# Mutating a minibinder against a Bacteroidales N-acetylneuraminate epimerase

This site on N-acetylneuraminate epimerase from Bacteroidales poses a mixed chemical problem: a binder must satisfy an exposed strand edge, cover a hydrophobic sheet and accommodate the acidic loops around it.

Target sequence, possibly a single domain: MDFYKYSPQTDTWETGVSIQGTKRGNATSFVINNKAYVVGGINNATYPTDFWMFDPDTQTWEQKAHIGDKTDSDFDDDYTTIARLNTVSFVINGLGYLSTGETGSLNSYTWEYNPTTDRWTQRTSFEGSARTGAVGFSIDNRGFVLTGVGSTTSTSLYFDDMWEFKPRDEYSEYD

Starting 67-residue binder: RYNLVVVVNGEAYIFSGGSEEEMERVVRAVKRVLRYLGKDEYLNKIEVIRDPTPETTKEMIFELLRR

Backbone model:
Amino acid sequence: MDFYKYSPQTDTWETGVSIQGTKRGNATSFVINNKAYVVGGINNATYPTDFWMFDPDTQTWEQKAHIGDKTDSDFDDDYTTIARLNTVSFVINGLGYLSTGETGSLNSYTWEYNPTTDRWTQRTSFEGSARTGAVGFSIDNRGFVLTGVGSTTSTSLYFDDMWEFKPRDEYSEYD
Amino acid sequence: RYNLVVVVNGEAYIFSGGSEEEMERVVRAVKRVLRYLGKDEYLNKIEVIRDPTPETTKEMIFELLRR
């Protein structure tokens, strides 16, 4: 399920929808400063590590740093857990976030993207039950994780909850 | 196919895709977000569109702005 925003005052759309030109399914996108970023997904049982930005003003794609690239880590920042499918995304204070999703098993890793530096930083993992196919949502510069599925089997466990990500520290659950 | 349209403070928030059951769960979760944020006045500015087009979605946005 995709999320996007429309501003009637300026007749403008902020897209969070994947745009044709990538060879991947179930990738995630987010919009920062009117640029759409596309990351993750699956292609022929592999998890793509290339990361792309689309500029709607020029109608061009630009490749960003690979999410499997460890070339500039002075610390234990290992990008190996960014590449996933069915993640949620949201944007807070001009920074992109990826959370939840799966790589054959469900995971709760949360990664923050800084477009100024073109770098990812691992943050506190999602503190709810591990899930895939959840919905990310941003409003009032706050990010939320909604719904999702806790199993990949035919008797999937569906969640009906919401969680807020708090960039300074941890997620909070609300009923 | 469905679009959920939510209008808050002059801005439209759209959730697109999913099954009917998934959309119903998302509607409930979005309402909880609005209540949590103290935005109860916008709970009546929410609608779901079946088989949406860009045109019908935009029409719904302006209808909700007028409520």

The binder's second strand pairs with target D2, Y4 and Y6. Its first helix lies across target F137, F144 and L146, and its second sits by target Y6 and P8. All structures and effects on binding are computed from models of the complex, not measured. Each round mutates the parent, the best design so far, and only improvements are carried forward.

## Round 1: A29L/Y36F/L37M

With A29L/Y36F/L37M in the first helix, predicted affinity is lower. Binder F36 still touches target F144 and Y174 but lacks the hydroxyl that hydrogen-bonds to E164 and Y174. That loss may matter, although binder L29 also extends toward target D160. Binder M37 keeps the leucine's partners.

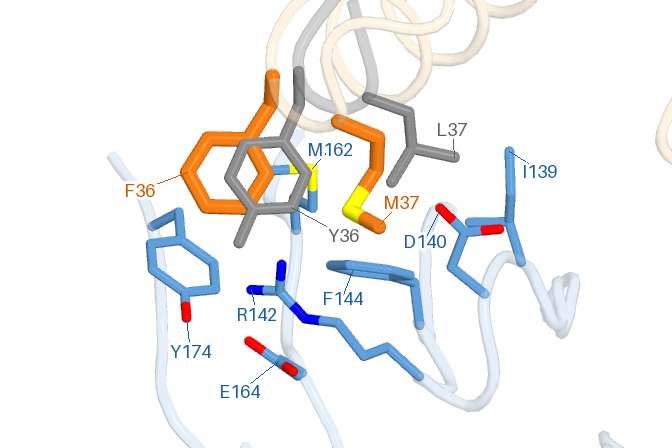
Y36F/L37M near target F144, E164 and Y174, with old side chains gray, new ones orange and target residues blue. In every panel, a dashed line is a polar contact in that particular model; the text goes by what most predictions agree on, which may be fewer bonds.

## Round 2: P54R/I61V

P54R/I61V, in the second helix, strengthens the modelled interaction and becomes the parent. Binder R54 rests against target W13, whereas proline has no steady partner, and binder V61 touches target P8 as well as Y6. Arginine's flat, cationic tip suits an aromatic ring, but either mutation could be responsible.

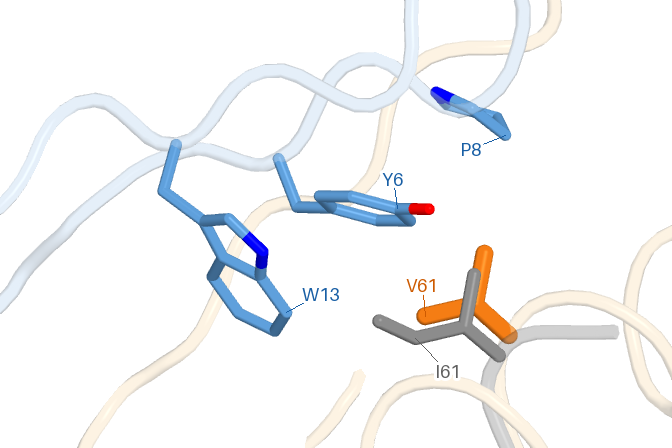
I61V beside target Y6, P8 and W13.

## Round 3: R32K

Predicted affinity is higher with R32K, which is retained. In the first helix, lysine preserves the hydrogen bond to the backbone of target D160 and adds a salt bridge to its side chain. The compact ammonium group probably serves both acceptors more easily than arginine's guanidinium.

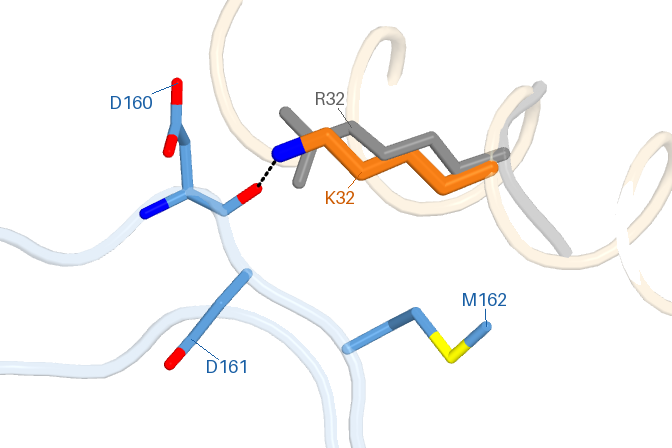
R32K with target D160, D161 and M162.

## Round 4: S16I/R25N/L37Y

S16I/R25N/L37Y makes the modelled interaction much weaker. Binder R25 lies against target Y158 and D160, whereas the short, neutral asparagine only grazes Y158. Binder I16 keeps its strand pairing and Y37 gains a hydrogen bond to target E164, yet the binder's sheet loses contacts with target F137 and I139, suggesting poorer seating.

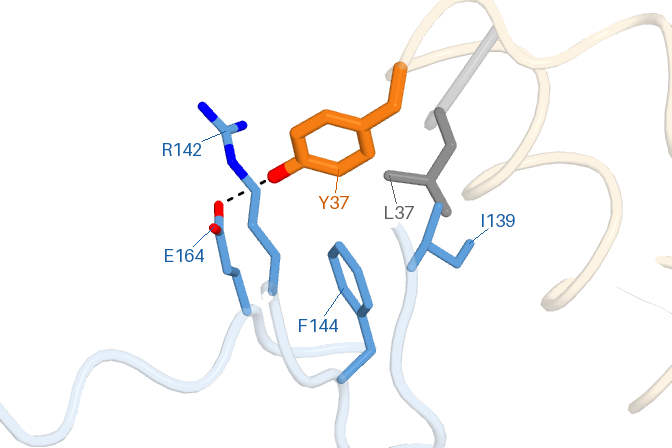
L37Y among target I139, R142, F144 and E164.

## Round 5: R25K/A29E/R54L

Predicted affinity falls sharply with R25K/A29E/R54L. Binder K25 merely brushes the target, E29 puts a carboxylate beside target D161, and binder K32 loses its salt bridge. Charge repulsion is a plausible contributor. Binder L54 maintains contact with target W13.

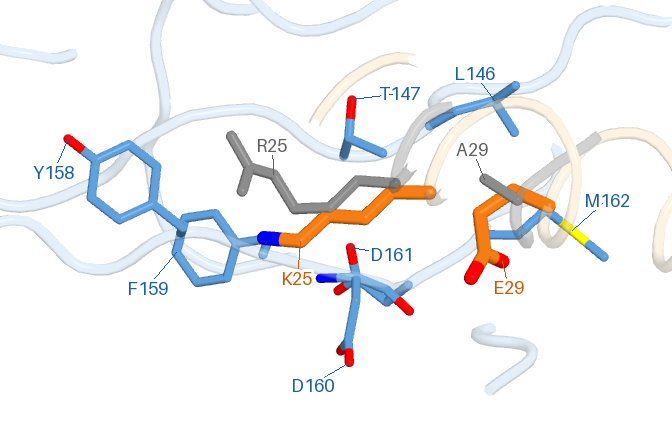
R25K/A29E near target L146, Y158, D160 and D161.

## Round 6: R25L/A29R

The modelled interaction gets far weaker with R25L/A29R. Binder L25 still touches target Y158 and D160, but without a charge. Binder R29 forms a salt bridge and a backbone hydrogen bond with target D160 while binder K32 loses both, so the arginine appears to displace an existing partner.

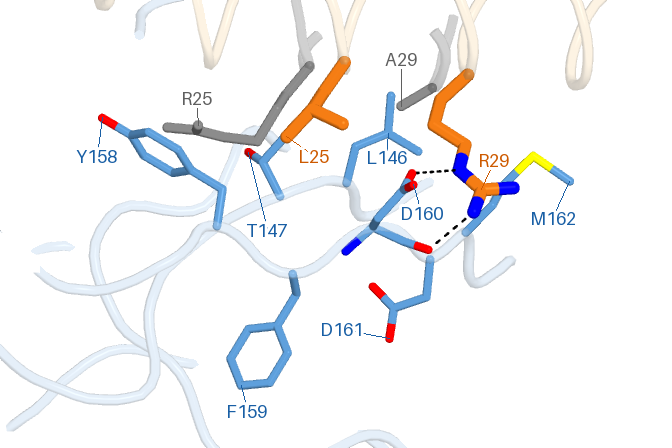
R25L/A29R beside target L146, Y158 and D160.

## Round 7: Y13K

Y13K alone gives much lower predicted affinity. From the binder's pairing strand, tyrosine spans target F3, K5 and I139; lysine touches only target F137. Neighboring binder E11 also loses its hydrogen bond to target S7. The broad ring probably anchors this strand as a flexible, charged chain cannot.

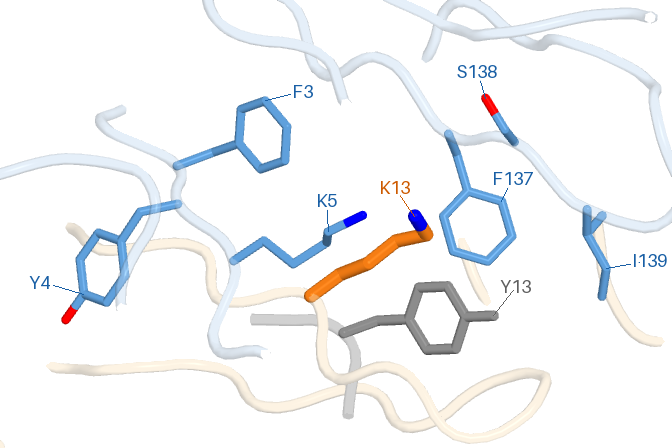
Y13K among target F3, K5, F137 and I139.

## Round 8: I49L

I49L leaves predicted affinity about the same and is not kept. Neither isomer makes steady target contact from the binder's third strand, consistent with a position outside the interface.

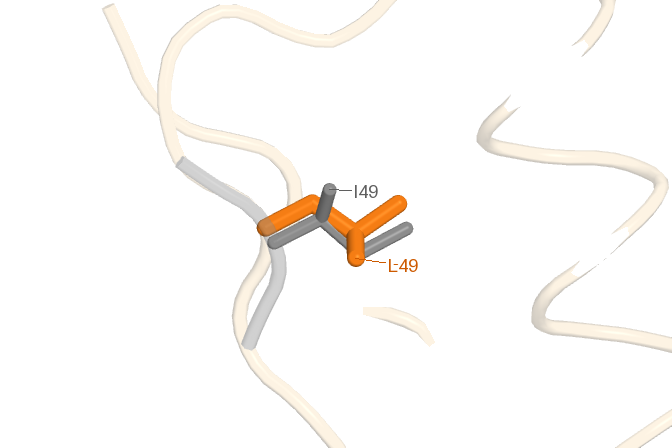
I49L, with no target residue close enough to draw.

## Round 9: L65E

With L65E, the modelled interaction is far weaker. Leucine in the second helix rests on target P8; glutamate touches target P8 and Q9, but the binder adopts a different pose. The local contacts alone do not explain so large a change.

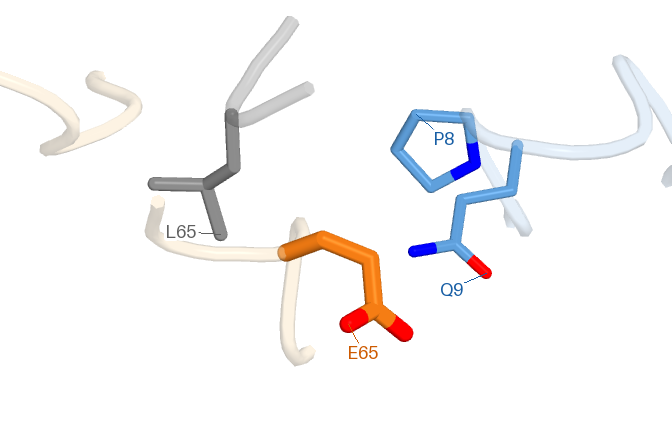
L65E near target P8 and Q9, with the old binder overlaid on the new pose.

## Round 10: R54Q/K58M

R54Q/K58M lowers predicted affinity. Binder Q54 lets go of target W13, and binder M58 keeps that contact but loses target Y6 and the salt bridge to D11. The pose shifts and binder A12 loses its backbone hydrogen bond to target Y6, suggesting that this helix helps steady the strand pairing.

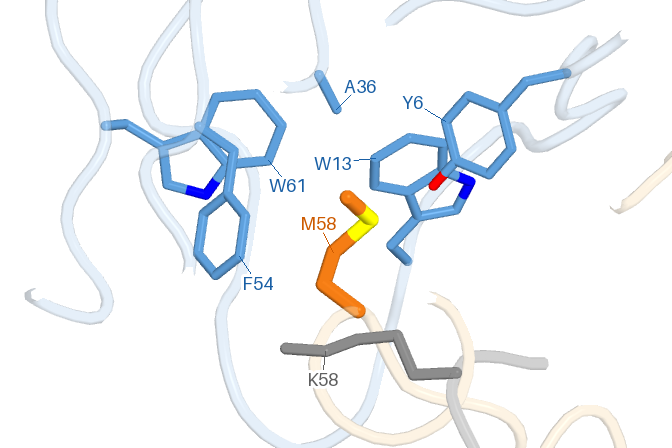
K58M near target Y6 and W13, with the old binder overlaid on the new pose.

## Round 11: S16R/K39R

The modelled interaction weakens with S16R/K39R. Binder R16 keeps its backbone hydrogen bond to target D2 and adds a salt bridge there, while binder R39 preserves the bridge to target D140. These apparently favorable contacts leave the result unexplained.

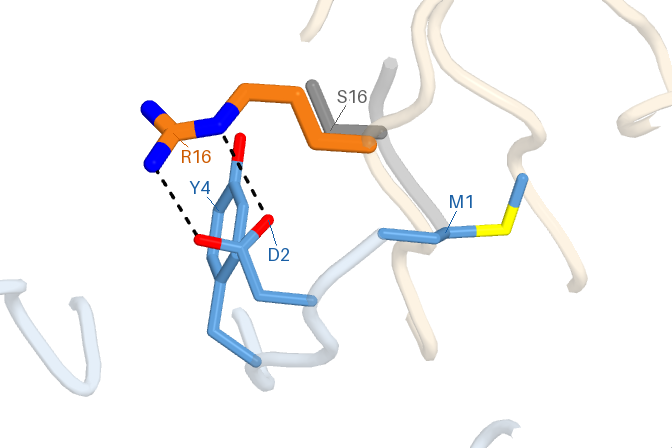
S16R with target M1, D2 and Y4.

## Round 12: V26L/F62R/L65E

V26L/F62R/L65E raises predicted affinity, and all three mutations enter the parent. Binder V26 touches only target M1, whereas the longer leucine also reaches V135, L146 and T147. Binder R62 gives up contact with target P8, which binder E65 retains. Fuller hydrophobic packing by leucine is the likeliest benefit, especially as L65E alone fares badly, but V26L is never tested separately.

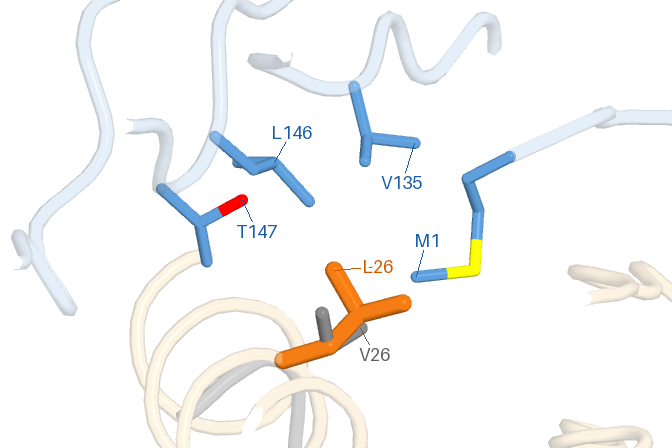
V26L among target M1, V135, L146 and T147.

## Round 13: I49L/T56S

The modelled interaction is essentially unchanged by I49L/T56S, so the parent stands. Neither binder position, in the third strand or second helix, steadily touches the target before or after mutation.

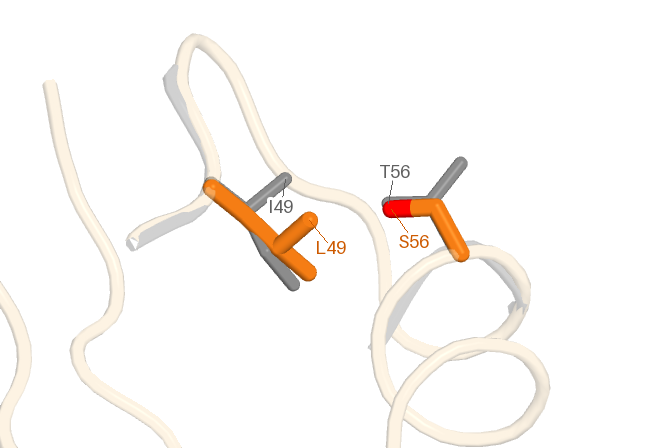
I49L/T56S, with no target residue near enough to show.

## Round 14: K32R

The reversion K32R gives lower predicted affinity. Arginine retains the hydrogen bond to the backbone of target D160 but loses the salt bridge and a contact with target D175. This mirrors round 3 and suggests that geometry matters beyond positive charge.

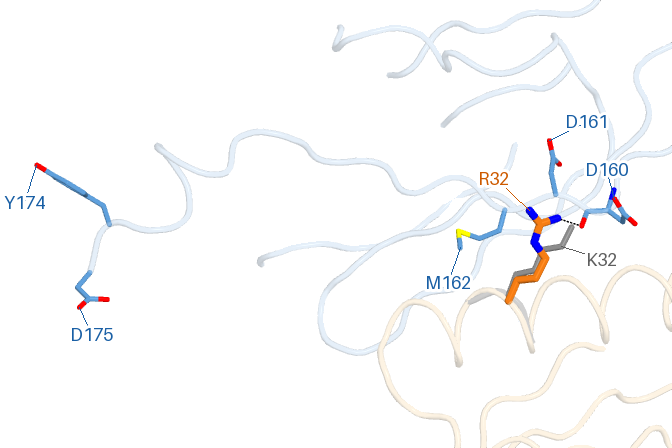
K32R near target D160, M162 and D175.

## Round 15: R25I/V61I

R25I/V61I weakens the modelled interaction. Binder I25 keeps target Y158 but loses D160, and the salt bridges from binder R28 and K32 to that aspartate disappear. Binder I61 also loses target P8, so either site may contribute.

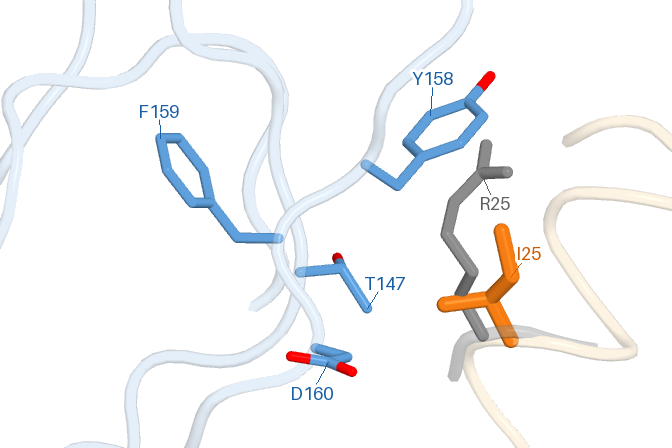
R25I beside target T147, Y158 and D160.

## Final design: V26L/R32K/P54R/I61V/F62R/L65E

The best design comes from round 12 and includes the mutations of rounds 2 and 3. Its interface is confidently modelled, and its predicted affinity is far higher than the starting binder's.

Final sequence: RYNLVVVVNGEAYIFSGGSEEEMERLVRAVKKVLRYLGKDEYLNKIEVIRDPTRETTKEMVRELERR

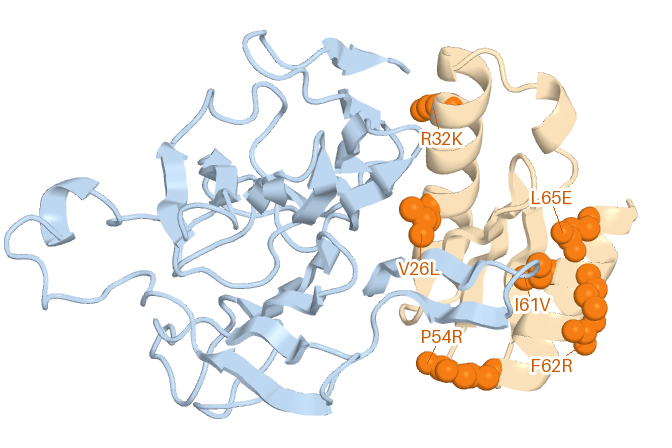
The final complex, with the target pale blue, the binder pale orange and side chains that differ from the start as orange spheres.

## What the target wants from a binder

The predictions favor a binder strand paired through positions 12, 14 and 16, with aromatic Y13 against the target's sheet. In the first helix, they favor hydrophobic L26, V33 and L37, a small A29 and a hydrogen-bonding Y36. Binder R25, R28 and K32 surround target D160, with lysine specifically preferred at 32. In the second helix, the favored arrangement places binder R54 on target W13, binder K58 by target D11 and binder V61 over target Y6 and P8. Of these preferences, only those at 13 and 32 rest on single mutations; the others are inferred from combinations or contacts.

The predictions disfavor lysine at binder position 13, L65E on its own, and the tested combinations that enlarge binder S16 or A29 or replace R25. A new salt bridge is no guarantee of higher predicted affinity, particularly when it competes with one already in place.